A binder at this site has to cover exposed leucine, isoleucine, proline and tyrosine side chains while also accommodating the polar backbone of a strand and the charged residues around it. The surface belongs to 50S ribosomal protein L23 from a termite gut metagenome, and the binder is an antibody Fv.

Target sequence: MEYTTAPLRKVISPKETLKNLPIGVEYEILAKDIKSNVLRSMKTQLEREFDMKFKVSEAGLVDRTKVTRLK

Starting Fv: VH: EVQLLESGPGLVKPSQTLSLTCTVSGGDILSAGISWSWIRQHPGKGLEWIGYIFLGVFRNYNPSLKSRVAMSVDTSKNQFSLTLSSVTAADTAVYYCARLVIQQGYFDIWGQGTLVTVSS VL: DIQMTQSPSSLSASVGDRVTIACRASQSIDDKLNWYQQKPGKAPKLLIYAADNLHSGVPSRFSGSGSGTDFTLTISSVRPEDFATYFCQQYGKYPLTFGQGTKVDIK

A model of the two together, with the target as the first chain:
């Protein structure tokens, strides 16, 4: 089979990934994937632009953050 | 057609780390609305959900295993992986990878399963 | 965690029989219950989702009912290929949990 070029994979922005979270589920995110200050900035932006609310917590965590979409 | 295949060692010694990889063919591992899960079935018993990873970065783990579980995605190989640390004989099971449709909460595509035995 | 209890644990049936399997959740999960069929040496296969919706390609002799805590899977006229173990699974609350299974054997 001839394999010339794989199509480019669509990269979903970190903000768009938060927008797609199901309501009521707590997720763990590694800092190497999305840093906590970036998550908090995106939370603020999404809550301002849409009828959404998130809980972001890193209490007791060194390399990860917890996020839950509340609405 | 999306297909899932588990790979990894079938025998692991107690206290070591169990490592499994699931190769996804015919689908994009970073698809919204679906997540990539690990489920295990102990001999002659029911099924236990281990956890999933969504969009490569959002991890949701069974609290009973959370302290020992890690999951990751390798997008270049279209694979997702499980590690389970500090294993004992109680971790002997058939391990399945499976696709979860998040909104409807069901697993519509499963790998064939791989037996992992924890023994000295 | 929500515990899922199936009854009976096993049953025997003849081809053509009506088979019913019950699944009870330890707390209300609305309609957030799925059913799977598993044959020996194989992965589970989705049958019913959201209590009463037939998954694509599943024969119409399978049906589901219930809401809240009590759910039923029915096989209206069992066929030889239906002898298997059946599991319920809830997604009303994480962690996702499965019933212990009901084995349906040929009589």
């Amino acid at each position: 089979m001839e394999y010339t070029t794989a199509p480019l994979r669509k990269v979903i922005s970190p903000k768009e990934t938060l927008k797609n979270l199901p309501i009521g589920v707590e997720y763990e995110i590694l800092a190497k994937d999305i840093k906590s200050n970036v998550l908090r900035s995106m939370k603020t932006q999404l809550e301002r632009e849409f009828d959404m609310k998130f809980k972001v917590s890193e209490a007791g965590l060194v390399d990860r953050t917890k996020v839950t979409r509340l609405k | 057609e999306v297909q899932l295949l588990e790979s990894g060692p079938g025998l692991v010694k107690p206290s070591q780390t169990l490592s499994l990889t699931c190769t996804v063919s015919g689908g994009d591992i970073l698809s919204a609305g679906i997540s990539w899960s690990w489920i295990r079935q102990h001999p002659g018993k029911g099924l236990e959900w281990i956890g999933y990873i969504f969009l490569g970065v959002f991890r949701n783990y069974n609290p009973s295993l959370k302290s020992r579980v890690a999951m990751s995605v390798d997008t270049s190989k279209n694979q997702f992986s499980l590690t389970l640390s500090s294993v004992t004989a109680a971790d002997t099971a058939v391990y399945y990878c499976a696709r979860l449709v998040i909104q409807q909460g069901y697993f519509d595509i499963w790998g064939q399963g791989t037996l992992v035995t924890v023994s000295s | 965690d929500i515990q899922m209890t199936q009854s009976p644990s096993s049953l025997s049936a003849s081809v053509g029989d009506r088979v019913t399997i019950a699944c009870r959740a330890s707390q209300s999960i609305d309609d957030k219950l799925n059913w799977y069929q598993q044959k020996p040496g194989k992965a589970p296969k989705l049958l019913i989702y959201a209590a009463d919706n037939l998954h694509s390609g599943v024969p119409s002799r399978f049906s589901g009912s219930g809401s809240g805590t009590d759910f039923t899977l029915t096989i209206s006229s069992v066929r030889p290929e239906d002898f298997a173990t059946y599991f319920c699974q809830q997604y009303g609350k994480y962690p996702l949990t499965f019933g212990q299974g009901t084995k349906v054997d040929i009589k």

The complex structures described here are predictions, and each effect on binding is computed from them rather than measured. Numbering runs sequentially along each chain and follows no antibody scheme.

At the start, heavy-chain CDR-H2 makes most of the contact, lying across the target's strand around Y27 and the neighbouring helix and loops. CDR-H1 reaches target R9, CDR-H3 meets target P22, and light-chain CDR-L3 meets target V25. Each design is made from and compared with the working design, the best so far, which is initially the starting Fv.

## Design 1: heavy-chain 28 and 30

Two swaps alter CDR-H1: D to F at position 28 and L to I at position 30. Heavy-chain D28 grazes target R9, and heavy-chain L30 rests against it. The pair is predicted to be neutral and is not kept. The new phenylalanine meets target L8 and the isoleucine target I12, apparently an even trade for the old contacts.

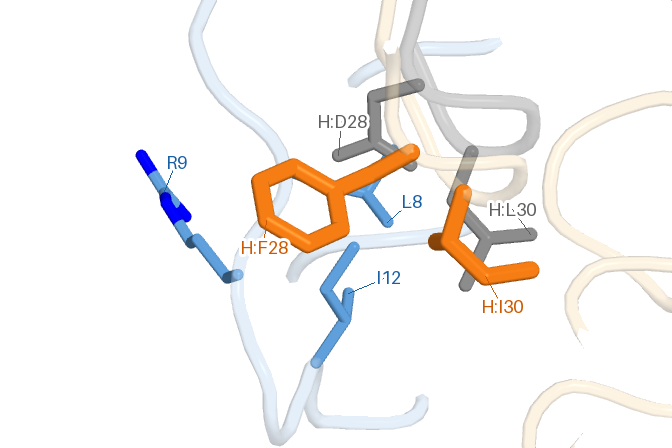
Heavy-chain D to F at position 28 and L to I at position 30, with old side chains gray, new ones orange, and target L8, R9 and I12 blue. Dashes in these pictures mark polar contacts in a single prediction; the text goes by what most predictions agree on, which may be fewer bonds.

## Design 2: heavy-chain 30 and 59

L to I at position 30, beside target R9, now comes with R to E at position 59. Heavy-chain R59 forms a backbone-to-backbone hydrogen bond with target E28, leans on target L30 and makes a salt bridge to target D33. The result is a large predicted loss, and the Fv cannot be placed reliably on the target. Charge reversal is the likelier cause, since it would put a carboxylate near target D33 and the isoleucine is tolerated in design 1.

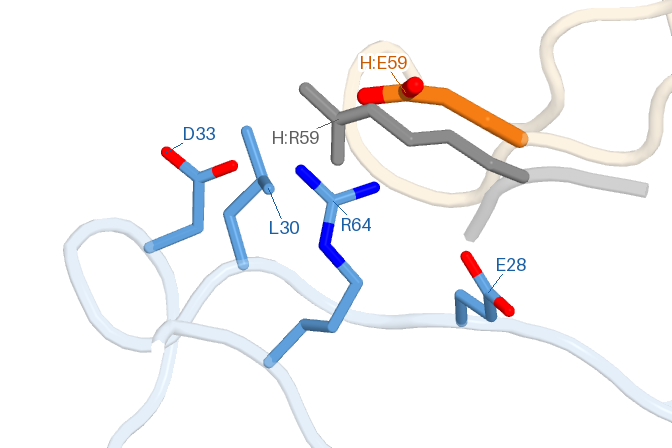
Heavy-chain R to E at position 59, with target E28, L30, D33 and R64.

## Design 3: heavy-chain 58 and 59

The swaps are F to N at position 58 and R to N at position 59. Heavy-chain F58 sits in a largely nonpolar patch of target T17, L18, L21, Y27, I29 and V67, while the arginine engages target E28, L30 and D33. This design ranks far worse. No dependable model of the complex emerges, but asparagine would be expected to replace neither the ring's nonpolar surface nor the positive charge.

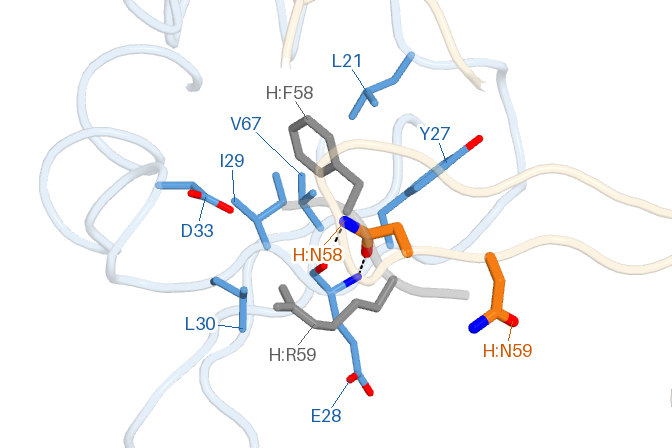
Heavy-chain F to N at position 58 and R to N at position 59, with target residues including L21, Y27, I29 and D33.

## Design 4: heavy-chain 57

V to K at position 57 replaces a small branched side chain lying against target D33. Predicted binding is sharply reduced. The lysine reaches target D33 and I34 without forming a salt bridge, and heavy-chain L55 picks up target I12. These added contacts do not explain the loss, though partly burying an unpaired charge might.

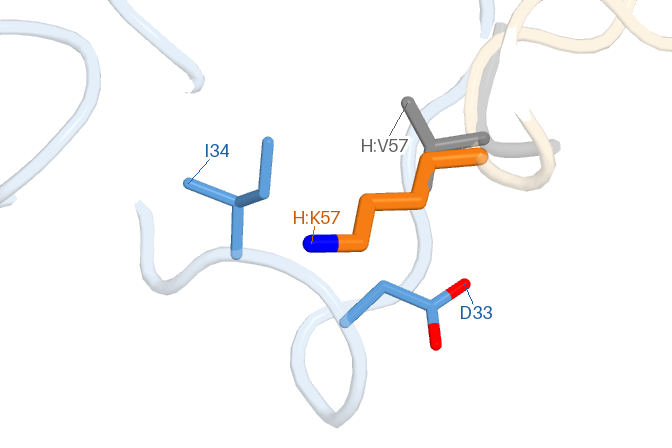
Heavy-chain V to K at position 57, beside target D33 and I34.

## Design 5: heavy-chain 55 and 58

L to N at position 55 accompanies F to M at position 58. The leucine touches target T17, and the phenylalanine occupies the nonpolar patch. Together the swaps are predicted to be deleterious. The asparagine hydrogen-bonds to target T17, and the methionine keeps target T17, L21, Y27 and I29 but misses L18 and V67. Target K10 gains a salt bridge with heavy-chain D28 and contact with heavy-chain L30. The new polar interactions may not repay the lost nonpolar packing, but neither swap is isolated.

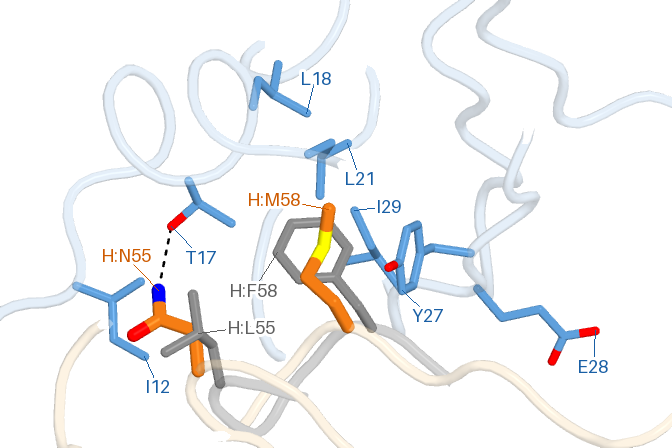
Heavy-chain L to N at position 55 and F to M at position 58, with target residues including T17, L18, L21 and Y27.

## Design 6: heavy-chain 56 and light-chain 94

Heavy-chain G to S at position 56 is paired with light-chain Y to F at position 94. The glycine has no consistent target contact, and the tyrosine lies against target V25. A large predicted loss follows. The serine only brushes target D33 and the phenylalanine still meets V25, so the contacts say little. The loop may need glycine's backbone freedom, or the tyrosine hydroxyl may matter indirectly.

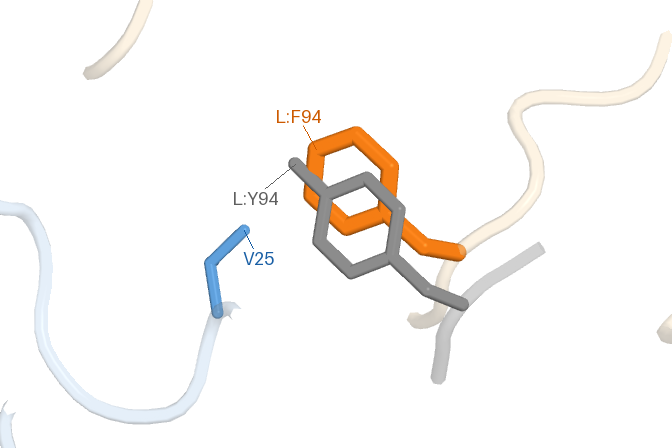
Light-chain Y to F at position 94, beside target V25.

## Design 7: heavy-chain 60

N to T at position 60 changes a residue resting on target Y27. Predicted binding is essentially unchanged, so the asparagine stays. Threonine keeps target Y27, adds V25 and hydrogen-bonds to the backbone of E26. Meanwhile heavy-chain F58 loses target V67, which may offset those additions.

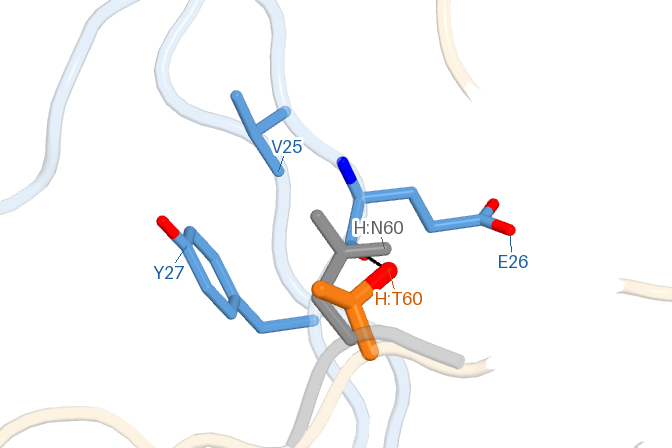
Heavy-chain N to T at position 60, with target V25, E26 and Y27.

## Design 8: heavy-chain 57

V to I at position 57 adds a carbon to the side chain next to target D33. The design ranks about the same, and the starting Fv remains the working design. Isoleucine touches target D33 and I34, just as lysine does. This suggests that lysine's penalty comes from its charge or its long, unbranched shape.

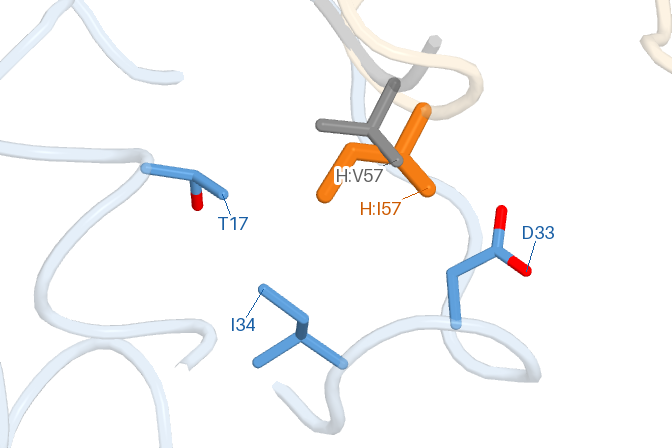
Heavy-chain V to I at position 57, with target T17, D33 and I34.

## Design 9: heavy-chain 54

F to Y at position 54 puts a hydroxyl on a ring that contacts target L21 and P22. The swap is predicted to be beneficial and enters the working design. Tyrosine retains target L21 but not P22, so packing alone does not account for the gain. The hydroxyl may suit a position where nonpolar surface borders exposed backbone.

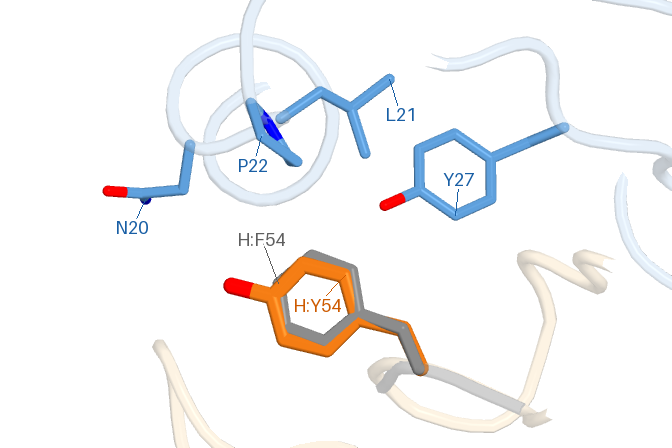
Heavy-chain F to Y at position 54, with target N20, L21, P22 and Y27.

## Design 10: heavy-chain 58

F to W at position 58 enlarges the ring lying among target T17, L18, L21, Y27, I29 and V67. Predicted binding is improved, and tryptophan joins heavy-chain Y54 in the working design. It keeps all those contacts and hydrogen-bonds to target T17, while heavy-chain V57 gains target I29. The indole probably helps by offering a polar partner without giving up nonpolar coverage.

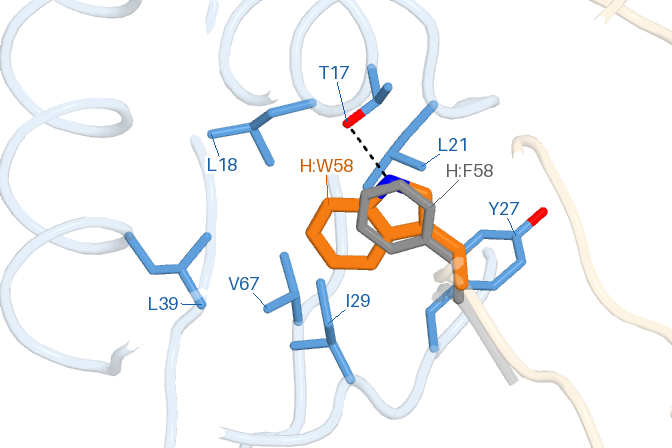
Heavy-chain F to W at position 58, with target residues including T17, L21, Y27 and V67.

## Design 11: heavy-chain 31 and 58

S to H at position 31 comes with W to L at position 58. The serine makes no lasting target contact, whereas the tryptophan spans the patch and bonds to target T17. The pair yields a predicted gain, and both swaps are carried forward.

The histidine also has no stable partner on the target. Leucine holds target T17, L21, Y27 and I29, giving up L18, V67 and the hydrogen bond. Heavy-chain L30 and L55 both gain target I12, while heavy-chain Y54, L55 and V57 lose target L21, T17 and I29, respectively. A smaller side chain may let the loops settle toward target I12, but the credit cannot be assigned to either swap alone.

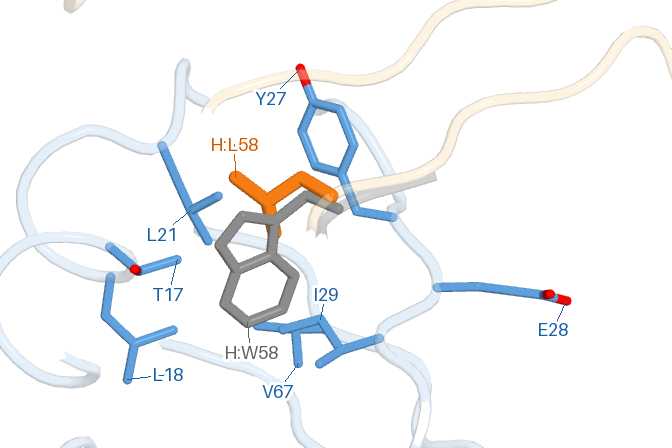
Heavy-chain W to L at position 58, with target residues including T17, L21, Y27 and I29.

## Design 12: heavy-chain 59

R to Y at position 59 replaces the arginine that pairs with the backbone of target E28, touches target L30 and bridges to target D33. The swap is predicted to be strongly deleterious. Tyrosine preserves the backbone bond and the contact with target L30, and adds packing and a hydrogen bond to E28. The salt bridge is gone, however, which is the probable cause and also fits the losses in designs 2 and 3.

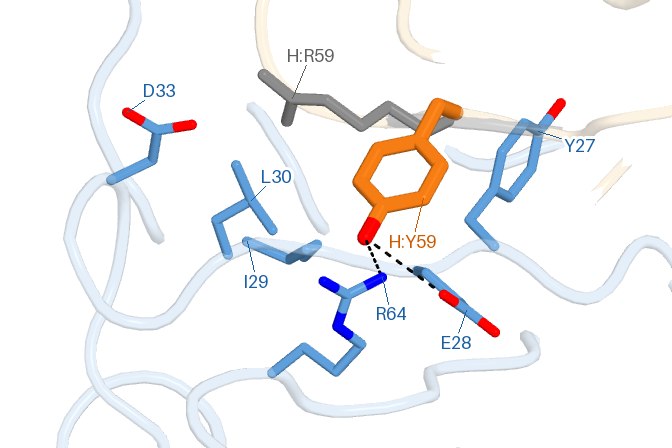
Heavy-chain R to Y at position 59, with target residues including E28, L30 and D33.

## Design 13: heavy-chain 55

L to V at position 55 shortens a side chain that now rests on target I12. The design ranks far worse. Valine only skims target I12 and T17, and heavy-chain L30 loses I12 as well. Heavy-chain Y54 also gives up the hydrogen bond to target N20's backbone and the contact with target Y27 that it has in the working design. Leucine's reach seems to help seat its neighbours.

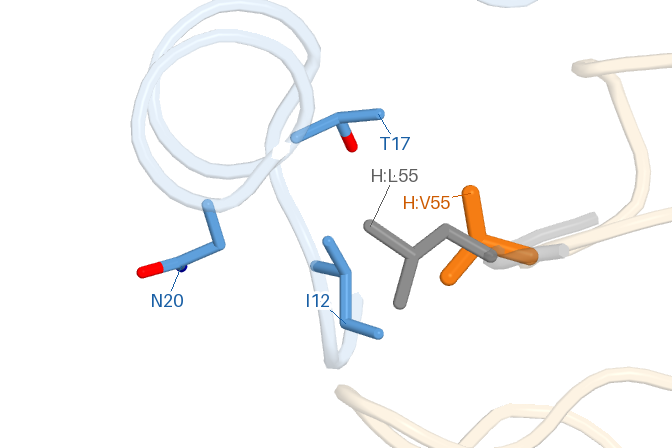
Heavy-chain L to V at position 55, with target I12, T17 and N20.

## Design 14: heavy-chain 30

L to I at position 30 appears alone, replacing a leucine in contact with target I12. There is no clear predicted gain or loss, and leucine stays. Isoleucine keeps target I12 and adds K10, so either isomer appears to supply enough nonpolar surface.

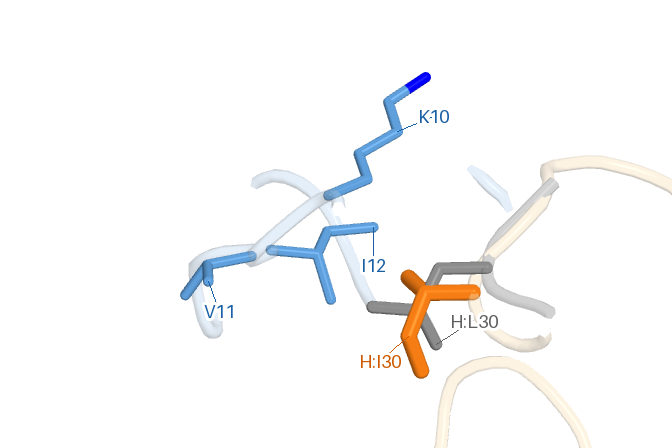
Heavy-chain L to I at position 30, with target K10, V11 and I12.

## Design 15: heavy-chain 32

A to V at position 32 enlarges a residue that just reaches target N20. The swap is predicted to be neutral and is not adopted. Valine makes fuller contact with N20, but methyl groups against a polar side chain probably contribute little.

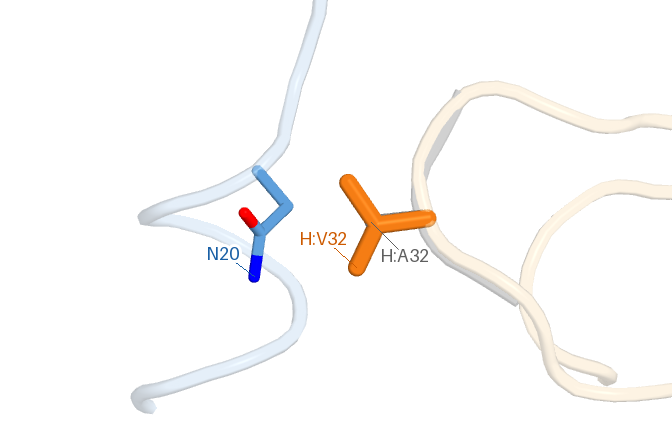
Heavy-chain A to V at position 32, beside target N20.

## Design 16: heavy-chain 58 and light-chain 94

Heavy-chain L to F at position 58 is combined with light-chain Y to K at position 94. The leucine contacts target T17, L21, Y27 and I29, and the tyrosine covers target V25. Predicted binding is greatly reduced.

Phenylalanine extends to target L18 and V67, but lysine finds no consistent target partner. Heavy-chain L55 shifts from target I12 to T17, and heavy-chain Y52 loses its hydrogen bond to target Y27. In exchange, heavy-chain Y54 regains target L21 and heavy-chain N60 bonds to the backbone of target E26. Losing the ring on V25, rearranging CDR-H2, or both could be responsible.

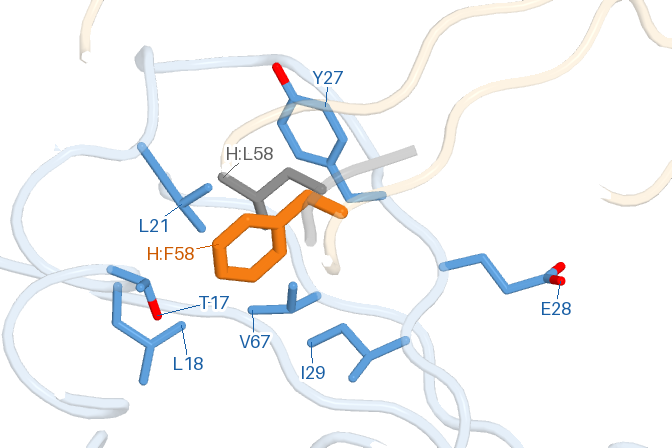
Heavy-chain L to F at position 58, with target residues including L18, L21, Y27 and V67.

## What the predictions favor

The best overall is design 11, which ranks far better than the start and has a confidently predicted interface. It carries three heavy-chain swaps: S to H at position 31, F to Y at position 54 and F to L at position 58.

Final Fv: VH: EVQLLESGPGLVKPSQTLSLTCTVSGGDILHAGISWSWIRQHPGKGLEWIGYIYLGVLRNYNPSLKSRVAMSVDTSKNQFSLTLSSVTAADTAVYYCARLVIQQGYFDIWGQGTLVTVSS VL: DIQMTQSPSSLSASVGDRVTIACRASQSIDDKLNWYQQKPGKAPKLLIYAADNLHSGVPSRFSGSGSGTDFTLTISSVRPEDFATYFCQQYGKYPLTFGQGTKVDIK

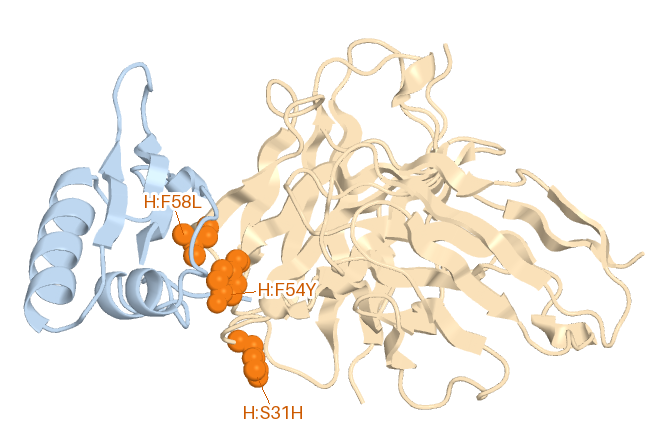
The whole final complex, with the target pale blue, the binder pale orange and side chains that differ from the start as orange spheres.

The predictions favor an interface carried by CDR-H2. Heavy-chain position 59 does best as arginine, which combines backbone pairing to target E28 with a salt bridge to target D33. Heavy-chain 55 favors leucine, long enough to reach target I12, and heavy-chain 54 favors tyrosine, which in the final model bonds to the backbone of target N20 and rests on Y27. Heavy-chain 58 suits a hydrophobic side chain over target T17, L21, Y27 and I29. Size alone does not decide that choice: tryptophan ranks better than phenylalanine, and leucine better still when accompanied by heavy-chain H31.

Around this core, heavy-chain Y52 and I102 meet target Y27 and P22, and light-chain Y94 covers target V25. Conservative swaps at heavy-chain 30, 32, 57 and 60 are tolerated, but add contacts without a predicted gain. Heavy-chain G56 and light-chain Y94 are safest retained, although that evidence comes only from paired swaps. The predictions argue most directly against placing lysine at heavy-chain 57, shortening heavy-chain L55, or giving up the positive charge of heavy-chain R59.